Antibody Fv variants against a clostridial DUF3243 domain-containing protein

The binder, an antibody Fv, covered a largely helical surface of a DUF3243 domain-containing protein from Clostridia. Aliphatic and aromatic side chains made up much of this surface, with charged and polar groups among them. All effects on binding described here, like the structures themselves, came from a structure prediction model and were not measured in a laboratory.

Target sequence: MPDQEKEWEQWKDSLSMVVSLGGKLGFEEKTMNNIAFRLGNWLAAHVDPMNREQRVIKELWDVAGEDERRVLAALITRMVSDGRRQEDMVH

Starting design: VH: QITLKESGPTLVKPTQTLTLTCTFSGFSLDIRFILNSWIRQPPGKALEWLASIDGGDNKVYNPSLKSRLTVTKDTSKNQVVLTMTNMDPVDTATYYCARIVYLIIVYWGQGTLVTVSS VL: DIQMTQSPSSLSTSVGDRVTITCRASQDIDSYLAWYQQKPGKAPKLLIYDADSLMSGVASRFSGSGSGTDFTFTISSLQPEDVATYFCQQDYDDPYTFGQGTKLEIK

The two are predicted to dock like this:
């Protein structure tokens, strides 16, 4: 139980770092808007889900069309940015 | 300052196994979904991607070479290691390590020429 | 695998001239294409990502355009320091693949 919750938080932290690094490299806004979508496609193809949350996301991604994937990616991006604030409130 | 430096033998005999090490400075190998990669360039030919590994130990190999390649990392030494078996003269190339951010190859090492010859 | 075909294979022109290099993908790769500059004995340097986005610190005389299968790289006014080999690379799908390169020289 705690290990799966720790894995979910680490997964979110990793994505937040990727987004932050792209911003620091000066990637254009259109590239940043595409990043979560493209990274999602790569993750779905190359990374096995390590917990229930990741598996649900992958299953949604696999059935989604391109527009739906872009919406899901936008939501995940907001979640990993806002997850810090929500996590701080819980702790 | 971020740097990537390849090291390993410059001359290998046919059938031998090549081991190359890339030493990273200025950033962590522990970041998942940031890929550390090997790419080679035979003399006068196009670059060829070989393999990638991220901070979570997720690995991707070029399917045409997968049976010959192993990529690993040692985060305590900040190193990524490529092993390529059964070397042949056609494998003579400059071998680069590289770092991929947002699926874009952003950082390259200086490269090391590996010659495969009797 | 996605094949990347560059044209021309070499080009010789004068300082101040406009340079155009083309790259064609064997399938639709959206805009997921990068352009690199490689000088002899040196590592490639990323100039353009996402087909048309200039990397930070790269001179504004470099530009890219295109989507789908046909892509163009342009140097608006060739400078002496631009002598290099230029190549495209798709990051749409694995394995990443590269054009054969265009060797650019000054007359």
């Amino acid at each position: 139980m705690p290990d799966q919750e720790k894995e979910w938080e680490q997964w979110k932290d990793s994505l937040s770092m990727v987004v932050s690094l792209g911003g620091k490299l000066g990637f254009e806004e259109k590239t940043m808007n595409n990043i979560a979508f493209r990274l999602g496609n790569w993750l779905a193809a190359h990374v096995d889900p390590m917990n229930r949350e990741q598996r649900v996301i992958k299953e949604l991604w696999d059935v989604a069309g391109e527009d739906e994937r872009r919406v899901l990616a936008a939501l995940i991006t907001r979640m990993v940015s806002d997850g810090r604030r929500q996590e701080d409130m819980v702790h | 300052q971020i740097t990537l430096k390849e090291s390993g033998p410059t001359l290998v005999k046919p059938t031998q196994t090549l081991t190359l090490t890339c030493t990273f400075s200025g950033f962590s190998l522990d970041i998942r979904f940031i890929l550390n990669s090997w790419i080679r360039q035979p003399p006068g030919k196009a670059l060829e991607w070989l393999a990638s590994i991220d901070g979570g130990d997720n690995k991707v190999y070029n399917p045409s070479l997968k049976s010959r390649l192993t990529v690993t990392k040692d985060t305590s030494k900040n190193q990524v290691v490529l092993t390529m078996t059964n070397m042949d003269p056609v494998d003579t190339a400059t071998y680069y390590c590289a770092r991929i951010v947002y699926l874009i190859i952003v950082y390259w090492g200086q490269g090391t020429l590996v010659t495969v010859s009797s | 695998d996605i094949q990347m075909t560059q044209s021309p294979s070499s080009l010789s022109t004068s300082v101040g001239d406009r340079v155009t290099i083309t790259c064609r993908a064997s399938q639709d790769i959206d805009s997921y294409l990068a352009w690199y500059q490689q000088k002899p004995g040196k590592a490639p340097k990323l100039l353009i990502y996402d087909a048309d986005s200039l990397m930070s610190g790269v001179a504004s005389r470099f530009s890219g355009s295109g989507s789908g299968t046909d892509f163009t790289f342009t140097i608006s006014s060739l400078q002496p320091e631009d002598v290099a080999t230029y190549f495209c690379q798709q990051d749409y799908d694995d394995p990443y693949t590269f054009g054969q390169g265009t060797k650019l020289e000054i007359k």

Residues were numbered sequentially along each chain, not by an antibody scheme. In the starting model, heavy-chain Phe33 in CDR-H1 and Tyr102 in CDR-H3 lay against mostly nonpolar patches, while heavy-chain Arg32 and light-chain Asp91 formed salt bridges with target Glu7 and Arg38, respectively. Each trial was made from, and compared with, the incumbent, meaning the best design up to that point.

In trial 1, heavy-chain Leu103→Asp reduced predicted binding. This CDR-H3 leucine had rested against target Arg38, and the aspartate formed a salt bridge with the same residue. The new charge pair probably did not repay the loss of nonpolar surface and the cost of stripping water from a carboxylate. The starting design remained the incumbent.

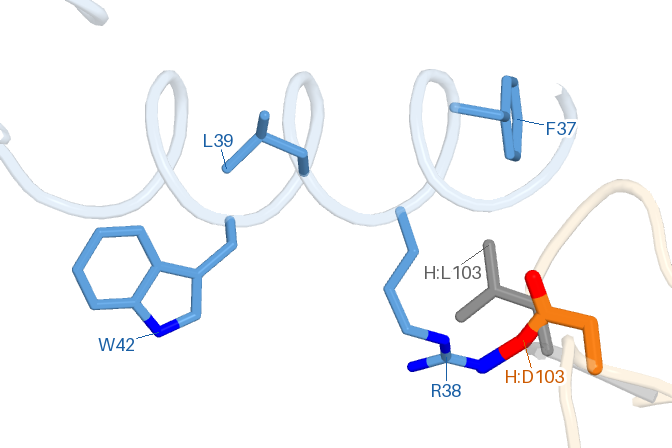
Heavy-chain Leu103→Asp, with the old side chain in gray, the new one in orange, and target Phe37, Arg38, Leu39 and Trp42 in blue. Each close-up shows one of several predicted models, with close polar atoms joined by dashes; the text counts only contacts that most of the models share.

Trial 2, light-chain Ser53→Asn/Tyr92→Asp, left predicted binding essentially unchanged and was not kept. These positions, in CDR-L2 and CDR-L3, only grazed the target before and after. Nearby hydrogen bonds to target Glu28 and Thr31 and a salt bridge to Lys30 disappeared, perhaps offset by added CDR-H3 packing on target Ala36 and Leu39.

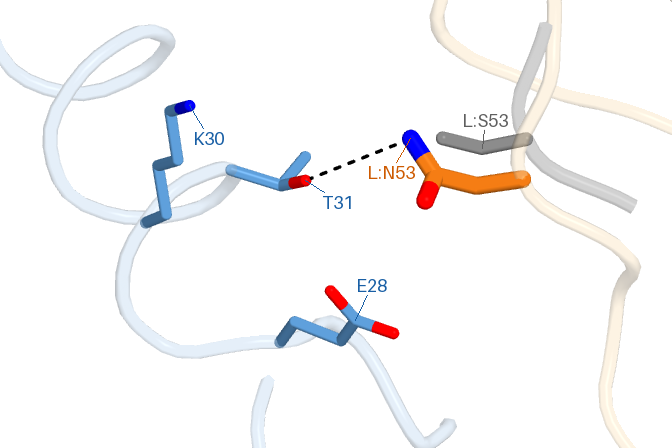
Light-chain Ser53→Asn beside target Glu28, Lys30 and Thr31.

Heavy-chain Phe33→Ala/Val101→Gln, in trial 3, was predicted to impair binding severely. The phenylalanine had contacted target Trp11, Ser14, Leu15, Leu39 and Leu43, and the CDR-H3 valine had met target Leu21 and Leu25. The variant could not be placed reliably on the target. Lost hydrophobic packing was a likely cause, although the two changes could not be separated.

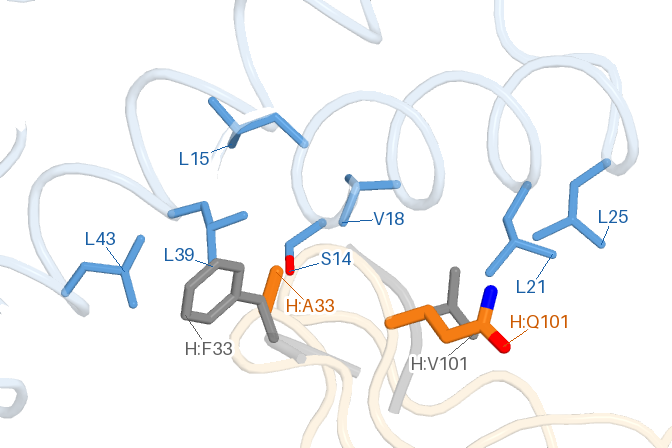
Heavy-chain Phe33→Ala/Val101→Gln with target Leu15, Leu21, Leu25, Leu39 and Leu43.

With heavy-chain Leu103→Phe in trial 4, predicted binding stayed about the same, and the incumbent stood. The ring kept the contact with target Arg38 and also reached Leu39, while heavy-chain Tyr102 lost touch with target Met32. The site apparently accepted a larger hydrophobic residue without profiting from it.

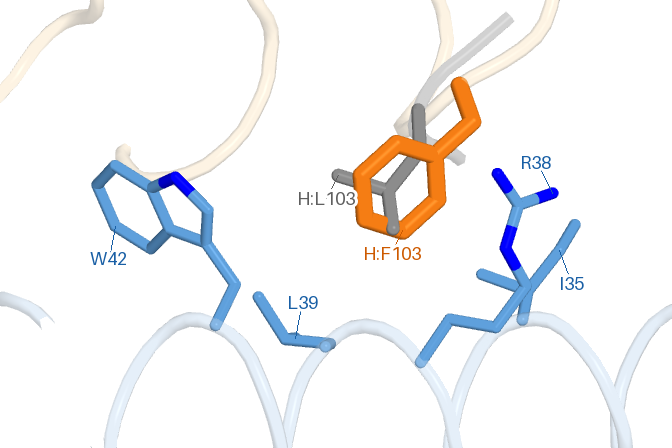
Heavy-chain Leu103→Phe near target Ile35, Arg38, Leu39 and Trp42.

Trial 5 introduced light-chain Asp52→Ser, which had little effect on predicted binding and was set aside. The CDR-L2 aspartate had formed a salt bridge with target Lys30, whereas the serine made no lasting contact. Elsewhere, heavy-chain Tyr107 reached target Leu25. The bridge seemed to be worth little, as is common when water competes for both charges.

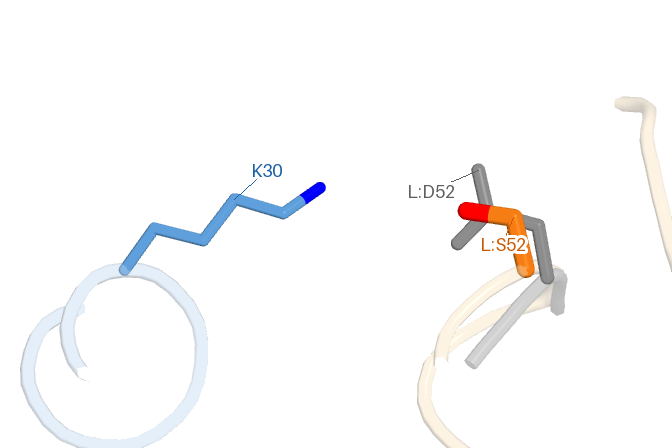
Light-chain Asp52→Ser with target Lys30.

In trial 6, heavy-chain Arg32→Glu/Tyr102→Glu was predicted to impair binding. Position 32 lost its salt bridge to target Glu7 and only brushed the surface. The tyrosine had spanned target Val18, Val19, Gly22, Phe27, Met32 and Ile35, of which glutamate retained just Val18 and Ile35. Either the charge reversal or an acid on a nonpolar patch could have contributed.

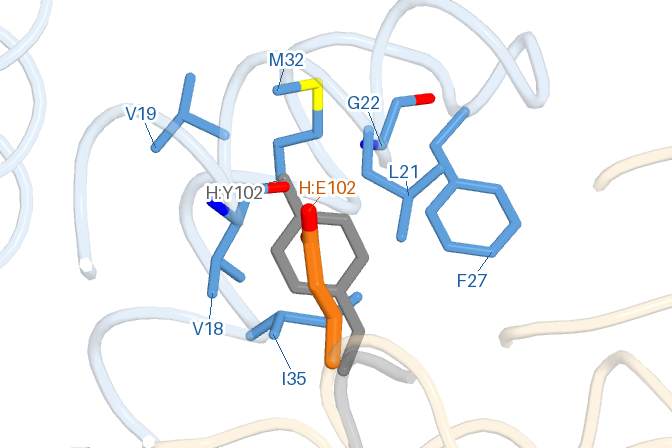
Heavy-chain Tyr102→Glu among target Val18, Val19, Gly22, Phe27, Met32 and Ile35.

Trial 7 combined heavy-chain Arg32→Asn/light-chain Asp94→Thr, and predicted binding was reduced. The asparagine still touched target Ser14 but could not replace the salt bridge to Glu7. In CDR-L3, the threonine and light-chain Tyr96 gained hydrogen bonds to target His46 and Trp42, respectively, while bonds to target Glu28 and Thr31 were lost elsewhere. The losses presumably outweighed the gains, but neither change was tested alone.

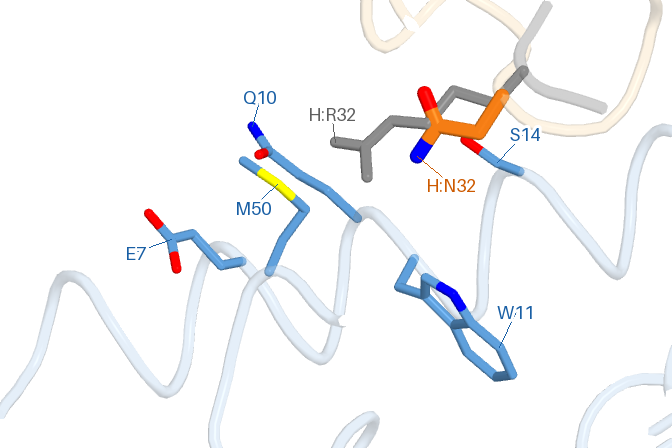
Heavy-chain Arg32→Asn near target Glu7, Gln10, Trp11 and Ser14.

After heavy-chain Val60→Ile in trial 8, predicted binding was practically unchanged, so valine stayed. Both CDR-H2 side chains lay against target Trp42 and His46, and the extra methylene found no new partner. A backbone hydrogen bond appeared between heavy-chain Arg32 and target Ser14, while light-chain bonds to target Glu28 and Thr31 lapsed.

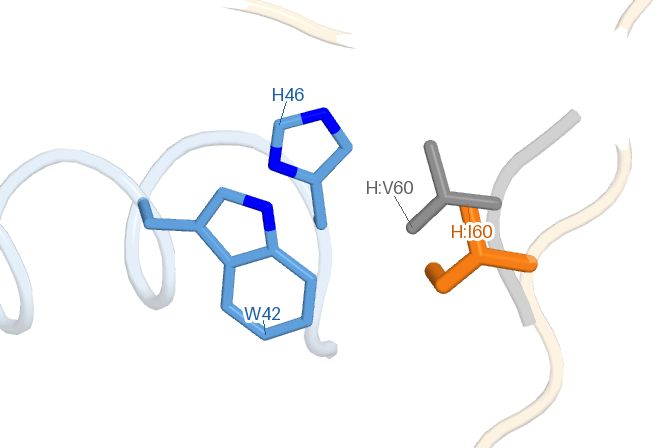
Heavy-chain Val60→Ile beside target Trp42 and His46.

Trial 9, heavy-chain Tyr102→Phe/light-chain Ser53→Gly, made no clear difference to predicted binding and was not carried forward. Phenylalanine preserved the tyrosine's packing and added target Leu39, suggesting that the ring mattered more than the hydroxyl on this patch. The glycine gave up only the serine's marginal contacts, although neighboring polar interactions shifted or disappeared.

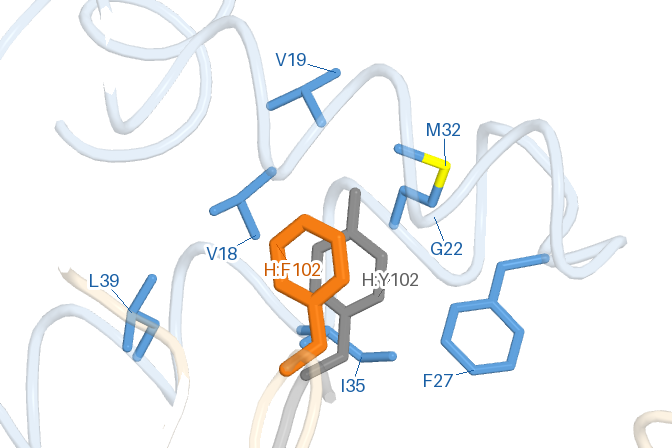
Heavy-chain Tyr102→Phe among target Val18, Phe27, Met32, Ile35 and Leu39.

In trial 10, heavy-chain Val101→Ile/light-chain Ser53→Arg left predicted binding about level, and the incumbent was retained. Isoleucine stayed on target Leu25 but no longer met Leu21. The arginine formed a salt bridge with target Glu28 yet approached the positive target Lys30, which lost its bridge to light-chain Asp52. Attraction and repulsion may have cancelled.

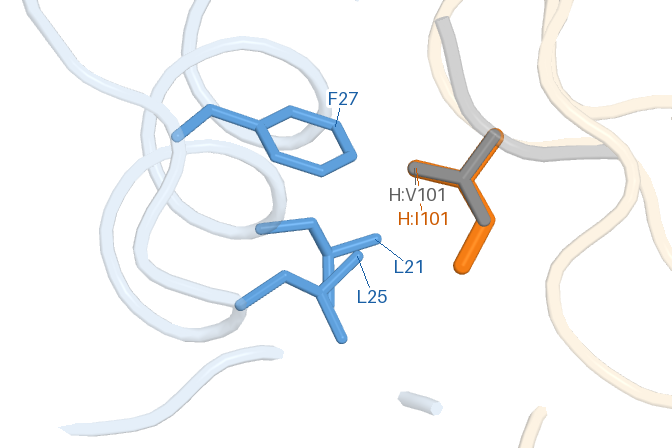
Heavy-chain Val101→Ile with target Leu21, Leu25 and Phe27.

Light-chain Ser31→Thr, in trial 11, improved predicted binding and became the incumbent. The CDR-L1 serine had made no stable contact, whereas threonine hydrogen-bonded to target Asn34, possibly because its branched side chain held the hydroxyl in place. Heavy-chain Arg32 also gained a hydrogen bond to target Ser14, and heavy-chain Phe33 and Ile34 reached target Val47 and Leu21, so the benefit may not have been purely local.

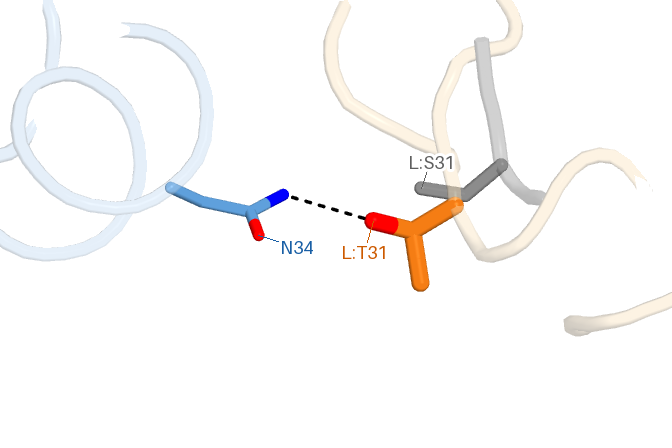
Light-chain Ser31→Thr beside target Asn34.

Trial 12 introduced light-chain Tyr32→Phe, which was predicted to improve binding and was carried forward with light-chain Thr31. The CDR-L1 tyrosine had hydrogen-bonded to target Asn34 and lain against Asn34, Ile35 and Arg38. Phenylalanine gave up the hydrogen bonding, kept the packing and added target Phe37. Removing the hydroxyl plausibly let the ring settle against this aromatic neighbor.

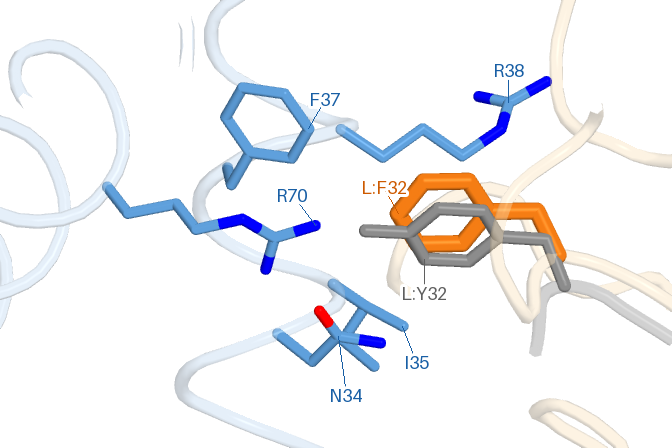
Light-chain Tyr32→Phe near target Asn34, Ile35, Phe37 and Arg38.

With heavy-chain Arg32→Glu in trial 13, predicted binding was greatly reduced. In the incumbent, arginine paired with target Glu7 and hydrogen-bonded to Ser14 and the Gln10 backbone. Glutamate lost all of these and was probably repelled by Glu7. The penalty exceeded that of trial 6, which included the same change, perhaps because the arginine had made fewer polar interactions in that earlier incumbent.

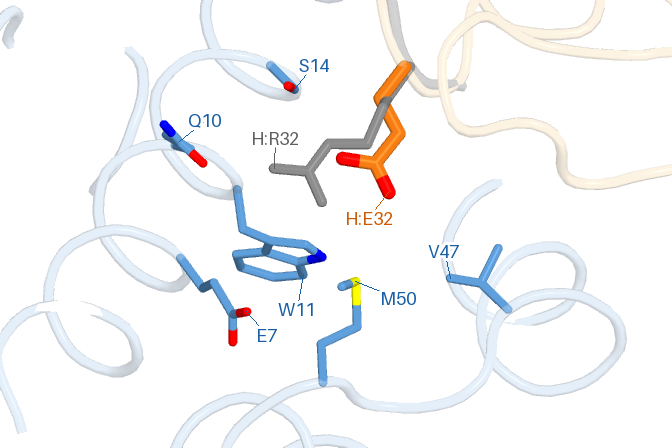
Heavy-chain Arg32→Glu with target Glu7, Gln10, Trp11 and Ser14.

Trial 14, heavy-chain Phe33→Leu/light-chain Asp50→Asn, was predicted to impair binding sharply. Leucine still touched target Leu15 and Leu43 but not Trp11, Ser14 or Val47, and the adjacent heavy-chain Arg32 lost its hydrogen bonds to target Gln10 and Ser14. The CDR-L2 asparagine preserved the aspartate's contacts with target Thr31 and Asn34. This pointed toward the missing ring, without excluding an effect of the lost charge.

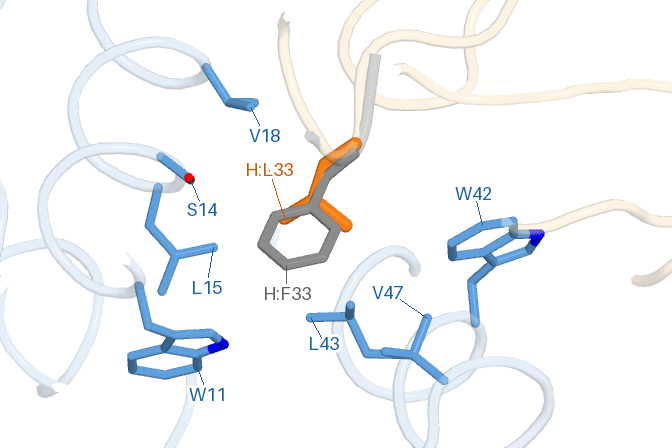
Heavy-chain Phe33→Leu among target Trp11, Ser14, Leu15, Leu43 and Val47.

In trial 15, heavy-chain Phe33→Lys greatly reduced predicted binding. The phenylalanine had occupied a site lined by target Trp11, Ser14, Leu15, Leu43 and Val47, and with lysine no dependable model of the complex emerged. A flexible, charged side chain was presumably a poor substitute for a broad ring in such nonpolar surroundings.

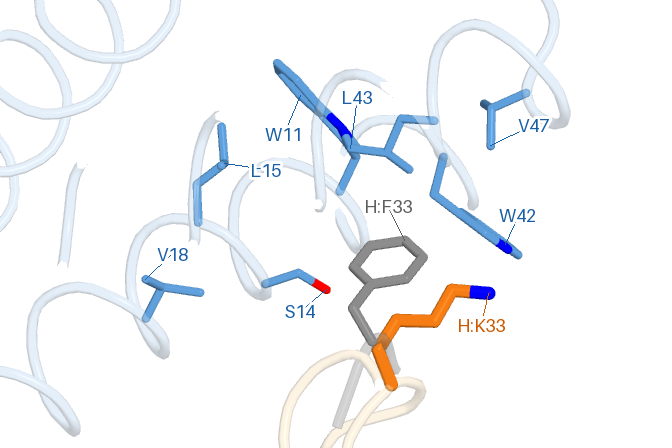
Heavy-chain Phe33→Lys with target Trp11, Leu15, Leu43 and Val47.

Light-chain Asp30→Ser, in trial 16, left predicted binding essentially unchanged and was not adopted. The CDR-L1 aspartate had sat near the like charge of target Glu66 while forming a salt bridge with target Arg70. Serine only skimmed Arg70, so a repulsion and an attraction were removed together and may have balanced.

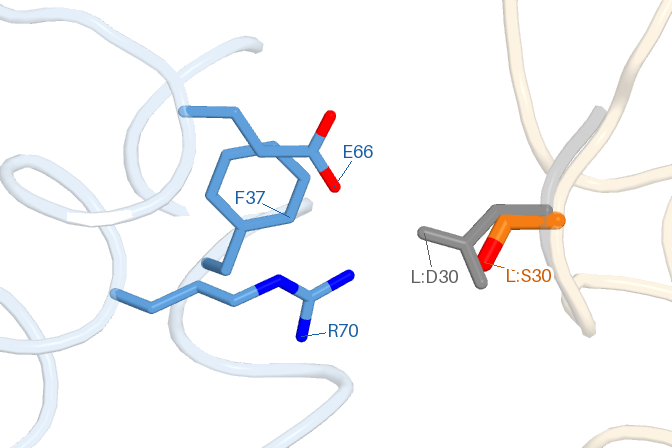
Light-chain Asp30→Ser near target Phe37, Glu66 and Arg70.

Trial 17 introduced heavy-chain Leu103→Ala, and predicted binding was strongly reduced. Leucine by then contacted target Arg38, Leu39 and Trp42, whereas alanine reached only Arg38. Other contacts also lapsed, including the hydrogen bond from light-chain Thr31 to target Asn34. Together with the aspartate and phenylalanine variants, this suggested a need for nonpolar bulk.

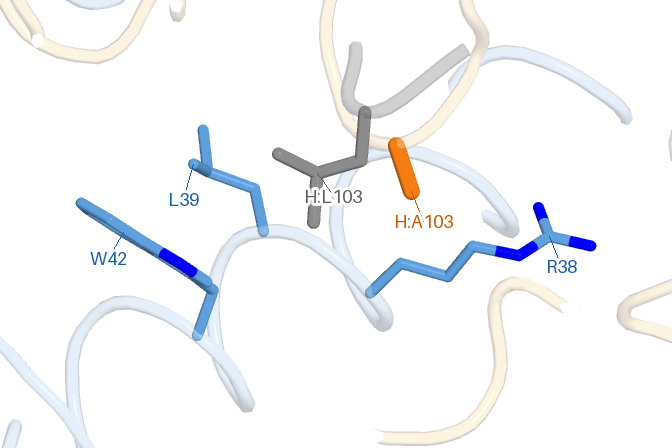
Heavy-chain Leu103→Ala beside target Arg38, Leu39 and Trp42.

In trial 18, light-chain Tyr92→Gln/Asp94→Glu improved predicted binding and became the incumbent. The aspartate had hydrogen-bonded to target His46, and the longer glutamate kept that bond, lay against the histidine and also bonded to target Trp42. Glutamine made no persistent contact where tyrosine had grazed target Arg38. Heavy-chain Asp54 and Val106 gained packing on target Trp42 and Phe27, though some was lost on target Leu21 and Ile35. Glutamate's reach was a plausible explanation, but neither change was isolated.

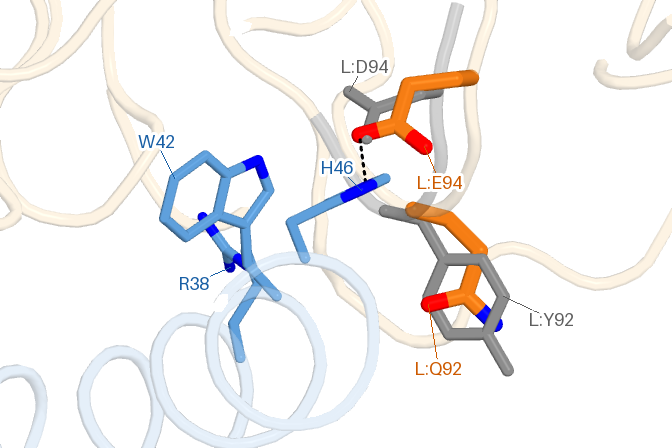
Light-chain Tyr92→Gln/Asp94→Glu with target Arg38, Trp42 and His46.

The best design overall carried light-chain Ser31→Thr/Tyr32→Phe/Tyr92→Gln/Asp94→Glu with the starting heavy chain. Its predicted binding was greatly improved over the start, and its interface was modelled with confidence.

Final design: VH: QITLKESGPTLVKPTQTLTLTCTFSGFSLDIRFILNSWIRQPPGKALEWLASIDGGDNKVYNPSLKSRLTVTKDTSKNQVVLTMTNMDPVDTATYYCARIVYLIIVYWGQGTLVTVSS VL: DIQMTQSPSSLSTSVGDRVTITCRASQDIDTFLAWYQQKPGKAPKLLIYDADSLMSGVASRFSGSGSGTDFTFTISSLQPEDVATYFCQQDQDEPYTFGQGTKLEIK

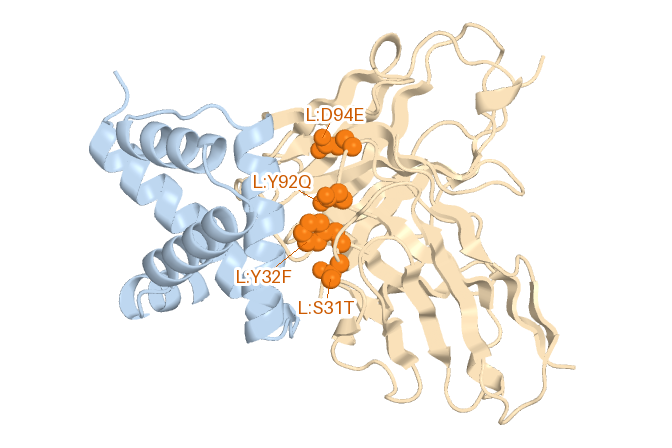
The whole final complex, with the target in pale blue, the binder in pale orange and side chains that differ from the start as orange spheres.

Against this target, the predictions favored a hydrophobic heavy-chain core. It comprised an aromatic ring at position 33 against target Trp11, Leu15 and Leu43, and a bulky nonpolar residue at 103, leucine or phenylalanine, beside target Arg38 and Leu39. Paired changes also suggested a ring at heavy-chain 102, with or without a hydroxyl. Arginine was preferred at heavy-chain 32, facing target Glu7.

On the light chain, the predictions favored threonine at 31 by target Asn34, phenylalanine at 32 by target Phe37, and Gln92 together with Glu94, the latter reaching target Trp42 and His46. The changes tried at light-chain 30, 52 and 53 and heavy-chain 60 made little difference, and a new salt bridge was no guarantee of better predicted binding. The models argued against shrinking the core side chains, putting charges in their place, or reversing the positive charge opposite target Glu7.